A tyrosine on a β-strand of the target, a DUF2690 domain-containing protein, marks the site examined here, meeting both a phenylalanine and a glutamate from the starting nanobody. The surrounding surface is built largely of strands and includes a histidine, a methionine and an aspartate, with a tryptophan contributed by a loop.

Target sequence: MRPLTRKIVTLGGAAALTATGILGVASPASAATSCYAAGCNGKDPGTTVCQNDARTVATGWTGVELRYSPTCRAVWARKTNQSNGSTVNVHNTDGDYAWTSVPAWSKGWTTMVNDAGITAQAMETMDGGGVATTDWY

Starting nanobody sequence: QVQLQESGGGLVQAGGSLRLSCAASGSTSRILYMGWYRQAPGKQREFVAISFIRGIEYAGSVKGRFTISRDNAKNTVYLQMNSLEPEDTAVYYCNVNVNHRQYWGQGTQVTVSA

All structures and binding outcomes below are computed predictions, not assay results. Residues are numbered sequentially along each chain rather than by an antibody scheme. Each trial modifies the running best, initially the starting nanobody.

## Trial 1: E57Y

Glu57, in the binder's CDR2, hydrogen-bonds to target Tyr97 and rests against both it and Trp99. From what the model says, E57Y likely diminishes binding greatly. The variant cannot be placed reliably, so its contacts are unknown. A bulky, neutral ring may be unable to reproduce the carboxylate's interaction with Tyr97. The swap is discarded.

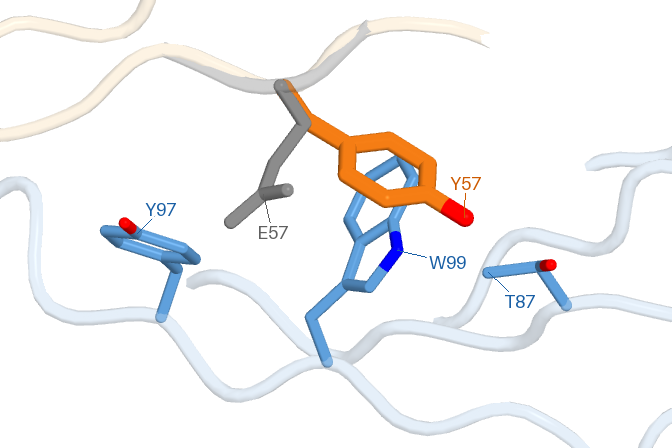
E57Y is laid onto the earlier pose, with the old side chain gray, the new one orange, and target Thr87, Tyr97 and Trp99 blue. Throughout, dashed lines are the polar contacts of just the one model drawn; the description keeps to bonds found in a majority of the models.

## Trial 2: G55L, E57L and Q102L

Leucine replaces three binder residues: Gly55, which grazes target Tyr97; Glu57, which hydrogen-bonds to it; and Gln102 of CDR3, which hydrogen-bonds to target Thr133. The triple mutant should bind the target far less avidly than the running best, and is dropped. No dependable pose emerges. Removing two hydrogen-bonding side chains and a flexible glycine could all contribute.

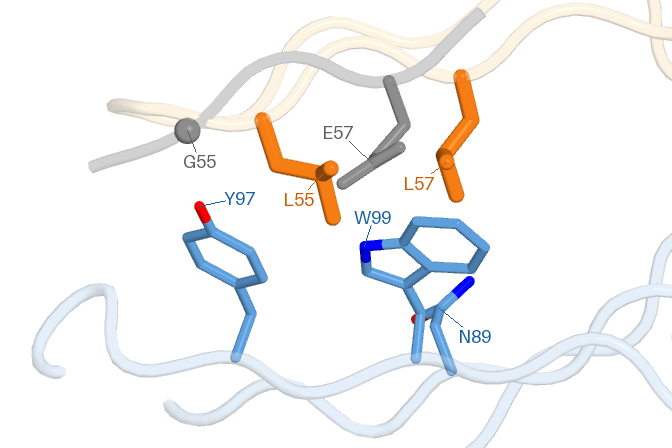
E57L and G55L are shown with target Asn89, Tyr97 and Trp99.

## Trial 3: R54K, E57L and N97E

Arg54 of CDR2 lies against target Gly95 and forms a salt bridge with Asp96, Glu57 engages target Tyr97 and Trp99, and Asn97 of CDR3 brushes target Trp136. Combining R54K, E57L and N97E is likely a major setback, and the running best stands.

Lys54 preserves the arginine's contacts, and binder Glu97 gains packing and a hydrogen bond with Trp136. Leu57, however, leaves both aromatics for target Thr87. That loss is a plausible cause, although the added charge in CDR3 may also matter.

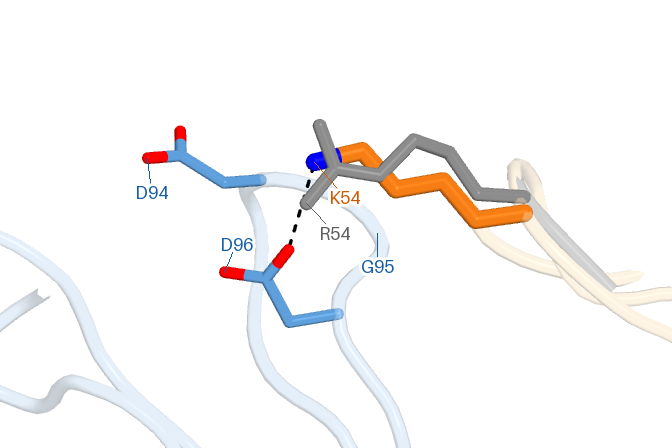
R54K is shown beside target Asp94, Gly95 and Asp96.

## Trial 4: Y33R, F52R and R54I

Tyr33 of CDR1 sits against target His91 and Met123, Phe52 of CDR2 against His91 and Tyr97, and Arg54 pairs with target Asp96. Against the target, Y33R with F52R and R54I is predicted to make for a much worse binder, so none is kept. The model finds no convincing arrangement. Two cations probably substitute poorly for the rings around His91, and isoleucine cannot form a salt bridge.

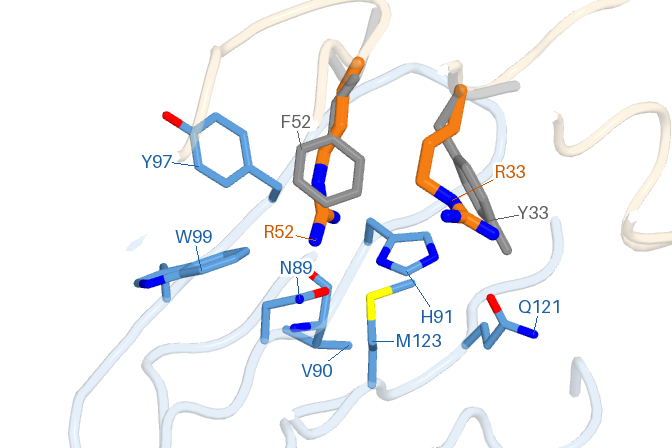
F52R and Y33R are laid onto the earlier pose near target His91, Tyr97, Gln121 and Met123.

## Trial 5: Y33F

This swap removes only the hydroxyl from binder Tyr33, which contacts target His91 and Met123. Y33F is expected to weaken binding and is not retained.

Phe33 keeps His91 but loses Met123. Binder Ile50 also parts from Met123, and Arg54 from target Gly95, although binder His100 gains contacts with Thr93 and Trp136. The polar tip may help seat the ring, with consequences for neighbouring side chains.

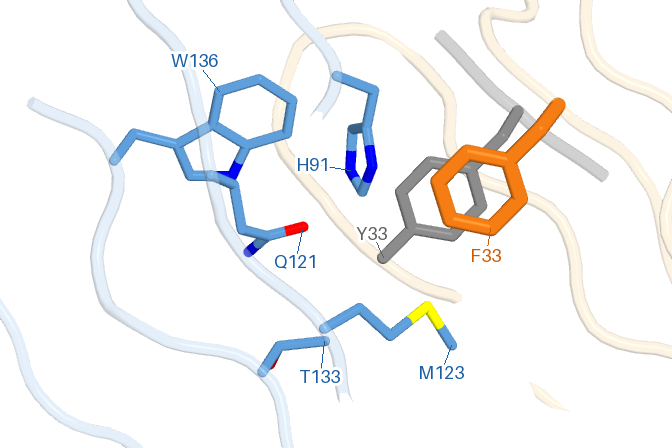
Y33F is shown among target His91, Gln121, Met123, Thr133 and Trp136.

## Trial 6: Y33Q

Here binder Tyr33 trades the ring that meets target His91 and Met123 for a flexible amide. The Y33Q mutant should bind the target about as the running best does, and tyrosine stays.

Gln33 hydrogen-bonds to target His91 and Gln121. Binder Glu57 adds a hydrogen bond to Asn89 and contact with Met123, while framework Phe47 leaves target Thr125. Polar interactions apparently can compensate for aromatic packing at this position.

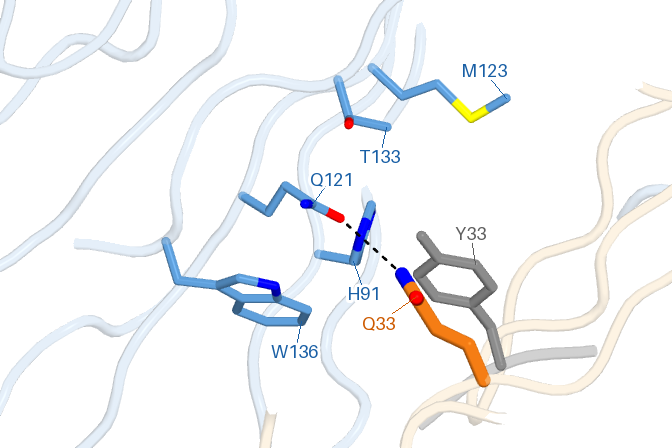
Y33Q is shown with target His91, Gln121 and Met123.

## Trial 7: F52S, R54Y and G55D

Three CDR2 residues change: Phe52, which spans target His91 and Tyr97; Arg54, the partner of target Asp96; and Gly55, at the edge of Tyr97. From what the model says, F52S with R54Y and G55D likely diminishes binding sharply, and the set is rejected. Without a trustworthy pose, one can only infer that losing the ring and the salt bridge is costly, perhaps compounded by repulsion between the new aspartate and Asp96.

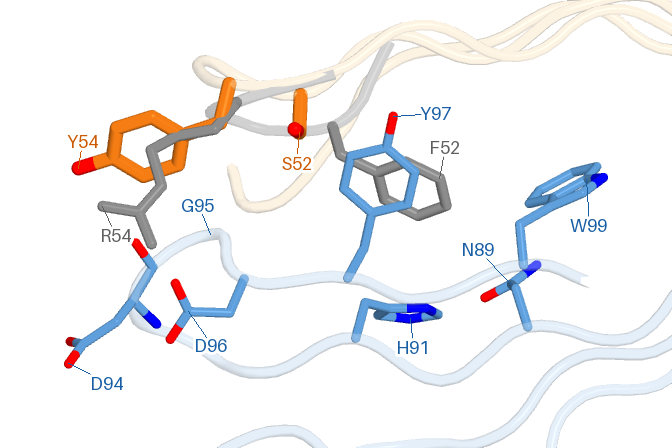
R54Y and F52S are laid onto the earlier pose beside target His91, Gly95, Asp96 and Tyr97.

## Trial 8: I56T

Ile56 of CDR2 makes only glancing contact with target Tyr97, and threonine is a smaller, polar residue with the same β-branching. The I56T mutant should bind the target more avidly than the running best, and takes its place.

Thr56 remains just as peripheral, so the contacts do not explain the gain. Threonine may suit a solvent-facing position or favor a useful loop conformation.

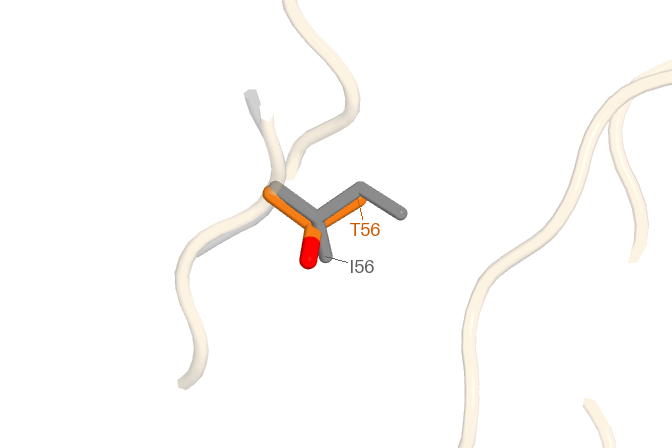
I56T is shown with no target residue near enough to be drawn.

## Trial 9: T56I, N97D and Q102D

Binder Thr56, which skims target Tyr97, reverts to isoleucine. In CDR3, aspartates replace Asn97, at the fringe of target Trp136, and Gln102, which hydrogen-bonds to target Thr133. The combination is likely a large setback, so the I56T design remains the running best.

The nanobody shifts, with Ile56 and Asp97 making only faint contacts and Asp102 no lasting one. Binder Phe47 gains target Met123 and Val131, and Phe52 also reaches Met123, but Tyr33 loses His91 and Met123, and framework Tyr37 loses Val131. Undoing I56T probably contributes, and the added negative charge may too.

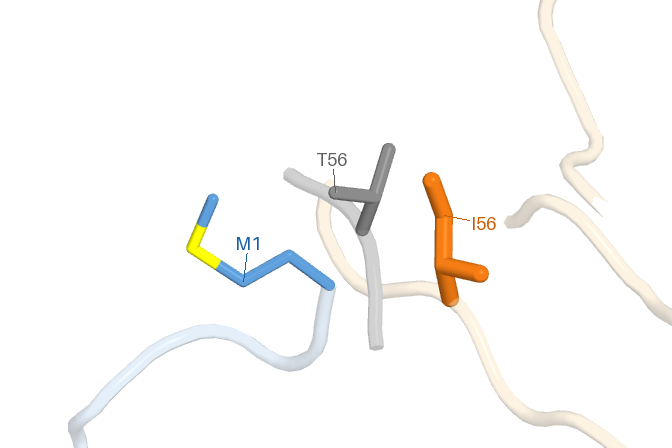
T56I is shown with target Met1.

## Trial 10: R54K, H100Q and Q102D

In the running best, Arg54 contacts target Gly95 and Asp96 and hydrogen-bonds to the Asp94 backbone. His100 of CDR3 lies against target Thr93 and Trp136 and hydrogen-bonds to Thr119, while binder Gln102 bonds to Thr133. Against the target, R54K with H100Q and Q102D is predicted to make for a better binder, and all three join I56T in the running best.

Lys54 keeps the Gly95 contact and the salt bridge, though not the Asp94 bond. Gln100 retains the histidine's contacts and adds a backbone hydrogen bond with Trp136, whereas Asp102 has no stable partner. The added bond may explain the gain, but none of these swaps is tested alone.

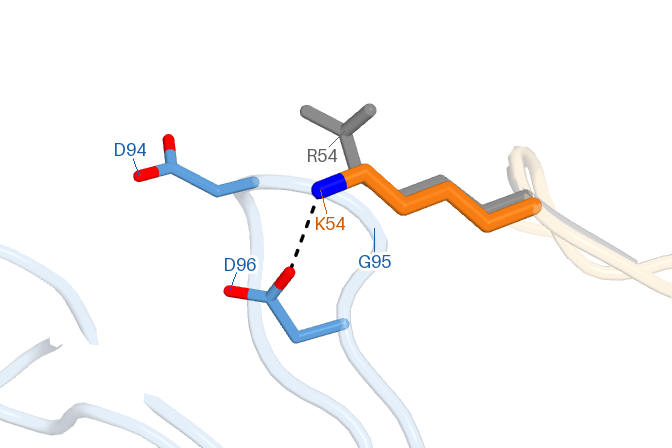
R54K is shown against target Asp94, Gly95 and Asp96.

## Trial 11: F52I

Binder Phe52, whose ring touches target His91 and Tyr97, becomes a branched aliphatic residue. F52I is expected to weaken binding severely and is set aside.

Ile52 holds only Tyr97, and the pose moves. Binder Tyr37 and Ile50 gain contacts with that tyrosine, while Leu32, Tyr37 and Phe47 lose target Trp136, Val131 and Thr125, respectively. Hydrophobicity alone seems insufficient: a broad, flat ring probably keeps the nanobody in register by bridging two target side chains.

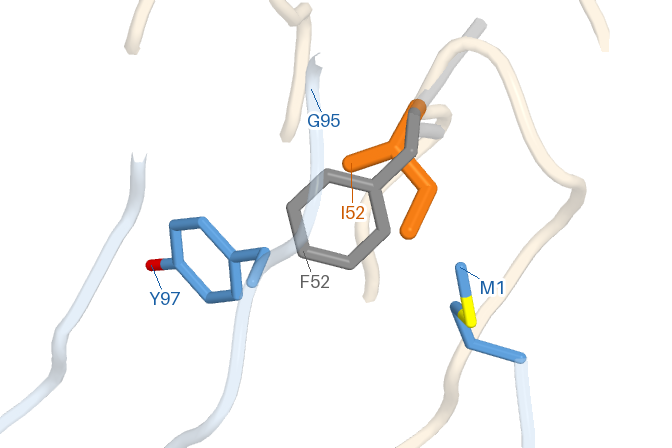
F52I is shown with target Met1, Gly95 and Tyr97, the old binder laid onto the new pose.

## Trial 12: Y33N

Binder Tyr33 now hydrogen-bonds to target Gln121 as well as touching His91 and Met123. From what the model says, Y33N likely diminishes binding greatly, so tyrosine is kept.

Asn33 scarcely reaches target His91, Gln121 or Trp136. Despite some new packing elsewhere, binder Tyr37 and Phe47 lose Val131 and Thr125, and the Lys54 salt bridge breaks. Since glutamine, one methylene longer, is tolerated in the starting design, the position appears to need reach as well as polarity.

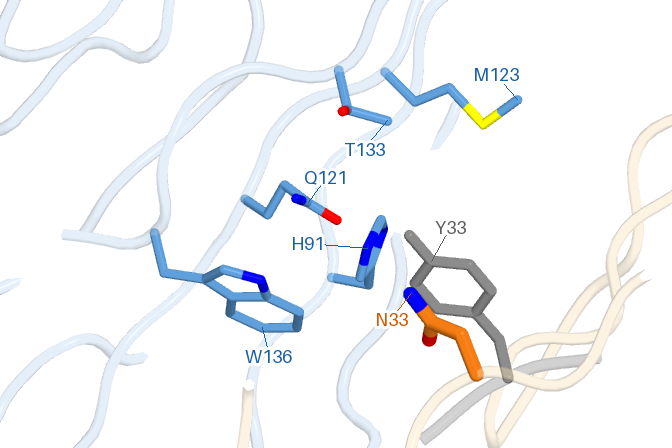
Y33N is shown among target His91, Gln121, Met123 and Trp136.

## Trial 13: F52Y, K54G and T56N

These CDR2 swaps alter Phe52, set against target His91 and Tyr97; Lys54, paired with target Asp96; and Thr56, marginally in contact with Tyr97. The triple mutant should bind the target much less avidly than the running best, and is abandoned. Its placement is uncertain. Glycine removes the salt bridge and may loosen the loop, but the other swaps could share the blame.

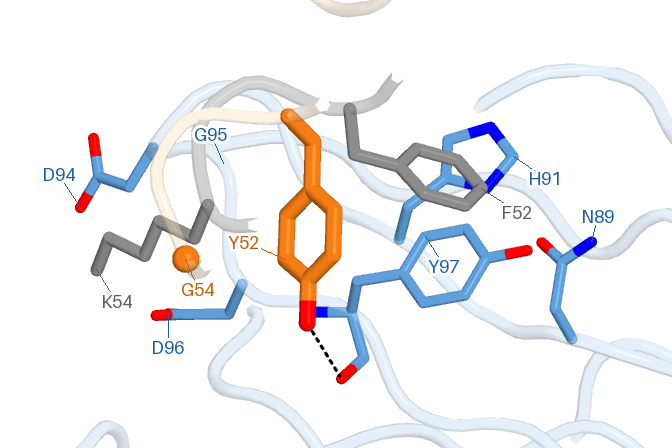
F52Y and K54G are shown near target His91, Gly95, Asp96 and Tyr97.

## Trial 14: I53L

Ile53 of CDR2, which rests on target Gly95, is exchanged for its isomer leucine. I53L is likely a wash and is not carried forward. Leu53 makes the same contact, suggesting that the backbone surface at this glycine accepts either branching pattern.

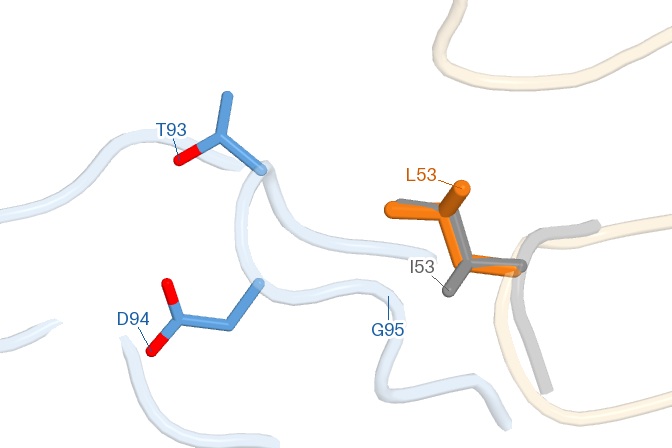
I53L is shown beside target Thr93, Asp94 and Gly95.

## Trial 15: F52N, T56Y and E57Y

All three binder positions border target Tyr97: Thr56 only lightly, Phe52 while also touching His91, and Glu57 while also touching Trp99. Against the target, F52N with T56Y and E57Y is predicted to make for a far worse binder, leaving the running best unchanged.

In a displaced pose, Asn52 and Tyr57 hydrogen-bond to the target Gly95 backbone, and Tyr56 finds no consistent partner. Binder Tyr37, Phe47 and Ile50 lose their usual packing. The result fits the single swaps at positions 52 and 57, suggesting that the new bonds cannot replace the original hold around Tyr97.

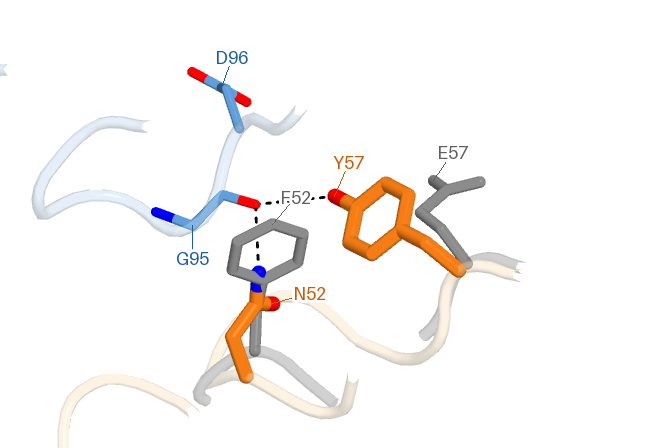
F52N and E57Y are shown with target Gly95 and Asp96, the old binder laid onto the new pose.

## What the target favors

The best design overall carries R54K, I56T, H100Q and Q102D. It is predicted to bind far better than the starting nanobody, and its interface is modelled with confidence.

Final sequence: QVQLQESGGGLVQAGGSLRLSCAASGSTSRILYMGWYRQAPGKQREFVAISFIKGTEYAGSVKGRFTISRDNAKNTVYLQMNSLEPEDTAVYYCNVNVNQRDYWGQGTQVTVSA

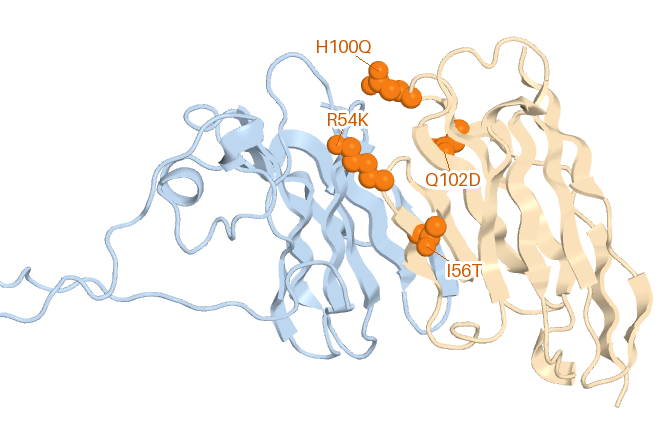
The final complex shows the target in pale blue and the binder in pale orange, with side chains that differ from the start as orange spheres.

The predictions favor a binder with phenylalanine at position 52, spanning target His91 and Tyr97, and glutamate at 57, engaging Tyr97 and Trp99. Position 33 suits a long, neutral side chain with a polar tip, either tyrosine or glutamine. Lysine or arginine at 54 supplies the salt bridge to target Asp96, position 53 accepts isoleucine or leucine, and threonine is preferred to isoleucine at 56.

Around this core, binder Leu32 and Gln100 cover target Thr93 and Trp136, though Gln100 is supported only as part of a combination. Binder Ile50 meets Met123, and framework Tyr37, Gln44, Arg45 and Phe47 engage target Val131, Gly129, Gly130 and Thr125, respectively; these binder positions are untested.

The predictions disfavor isoleucine at 52, tyrosine at 57, and a short or wholly nonpolar residue at 33. On the weaker evidence of combined swaps, they also discourage leucine at 57, removing the positive charge at 54, and placing an acid at binder position 97.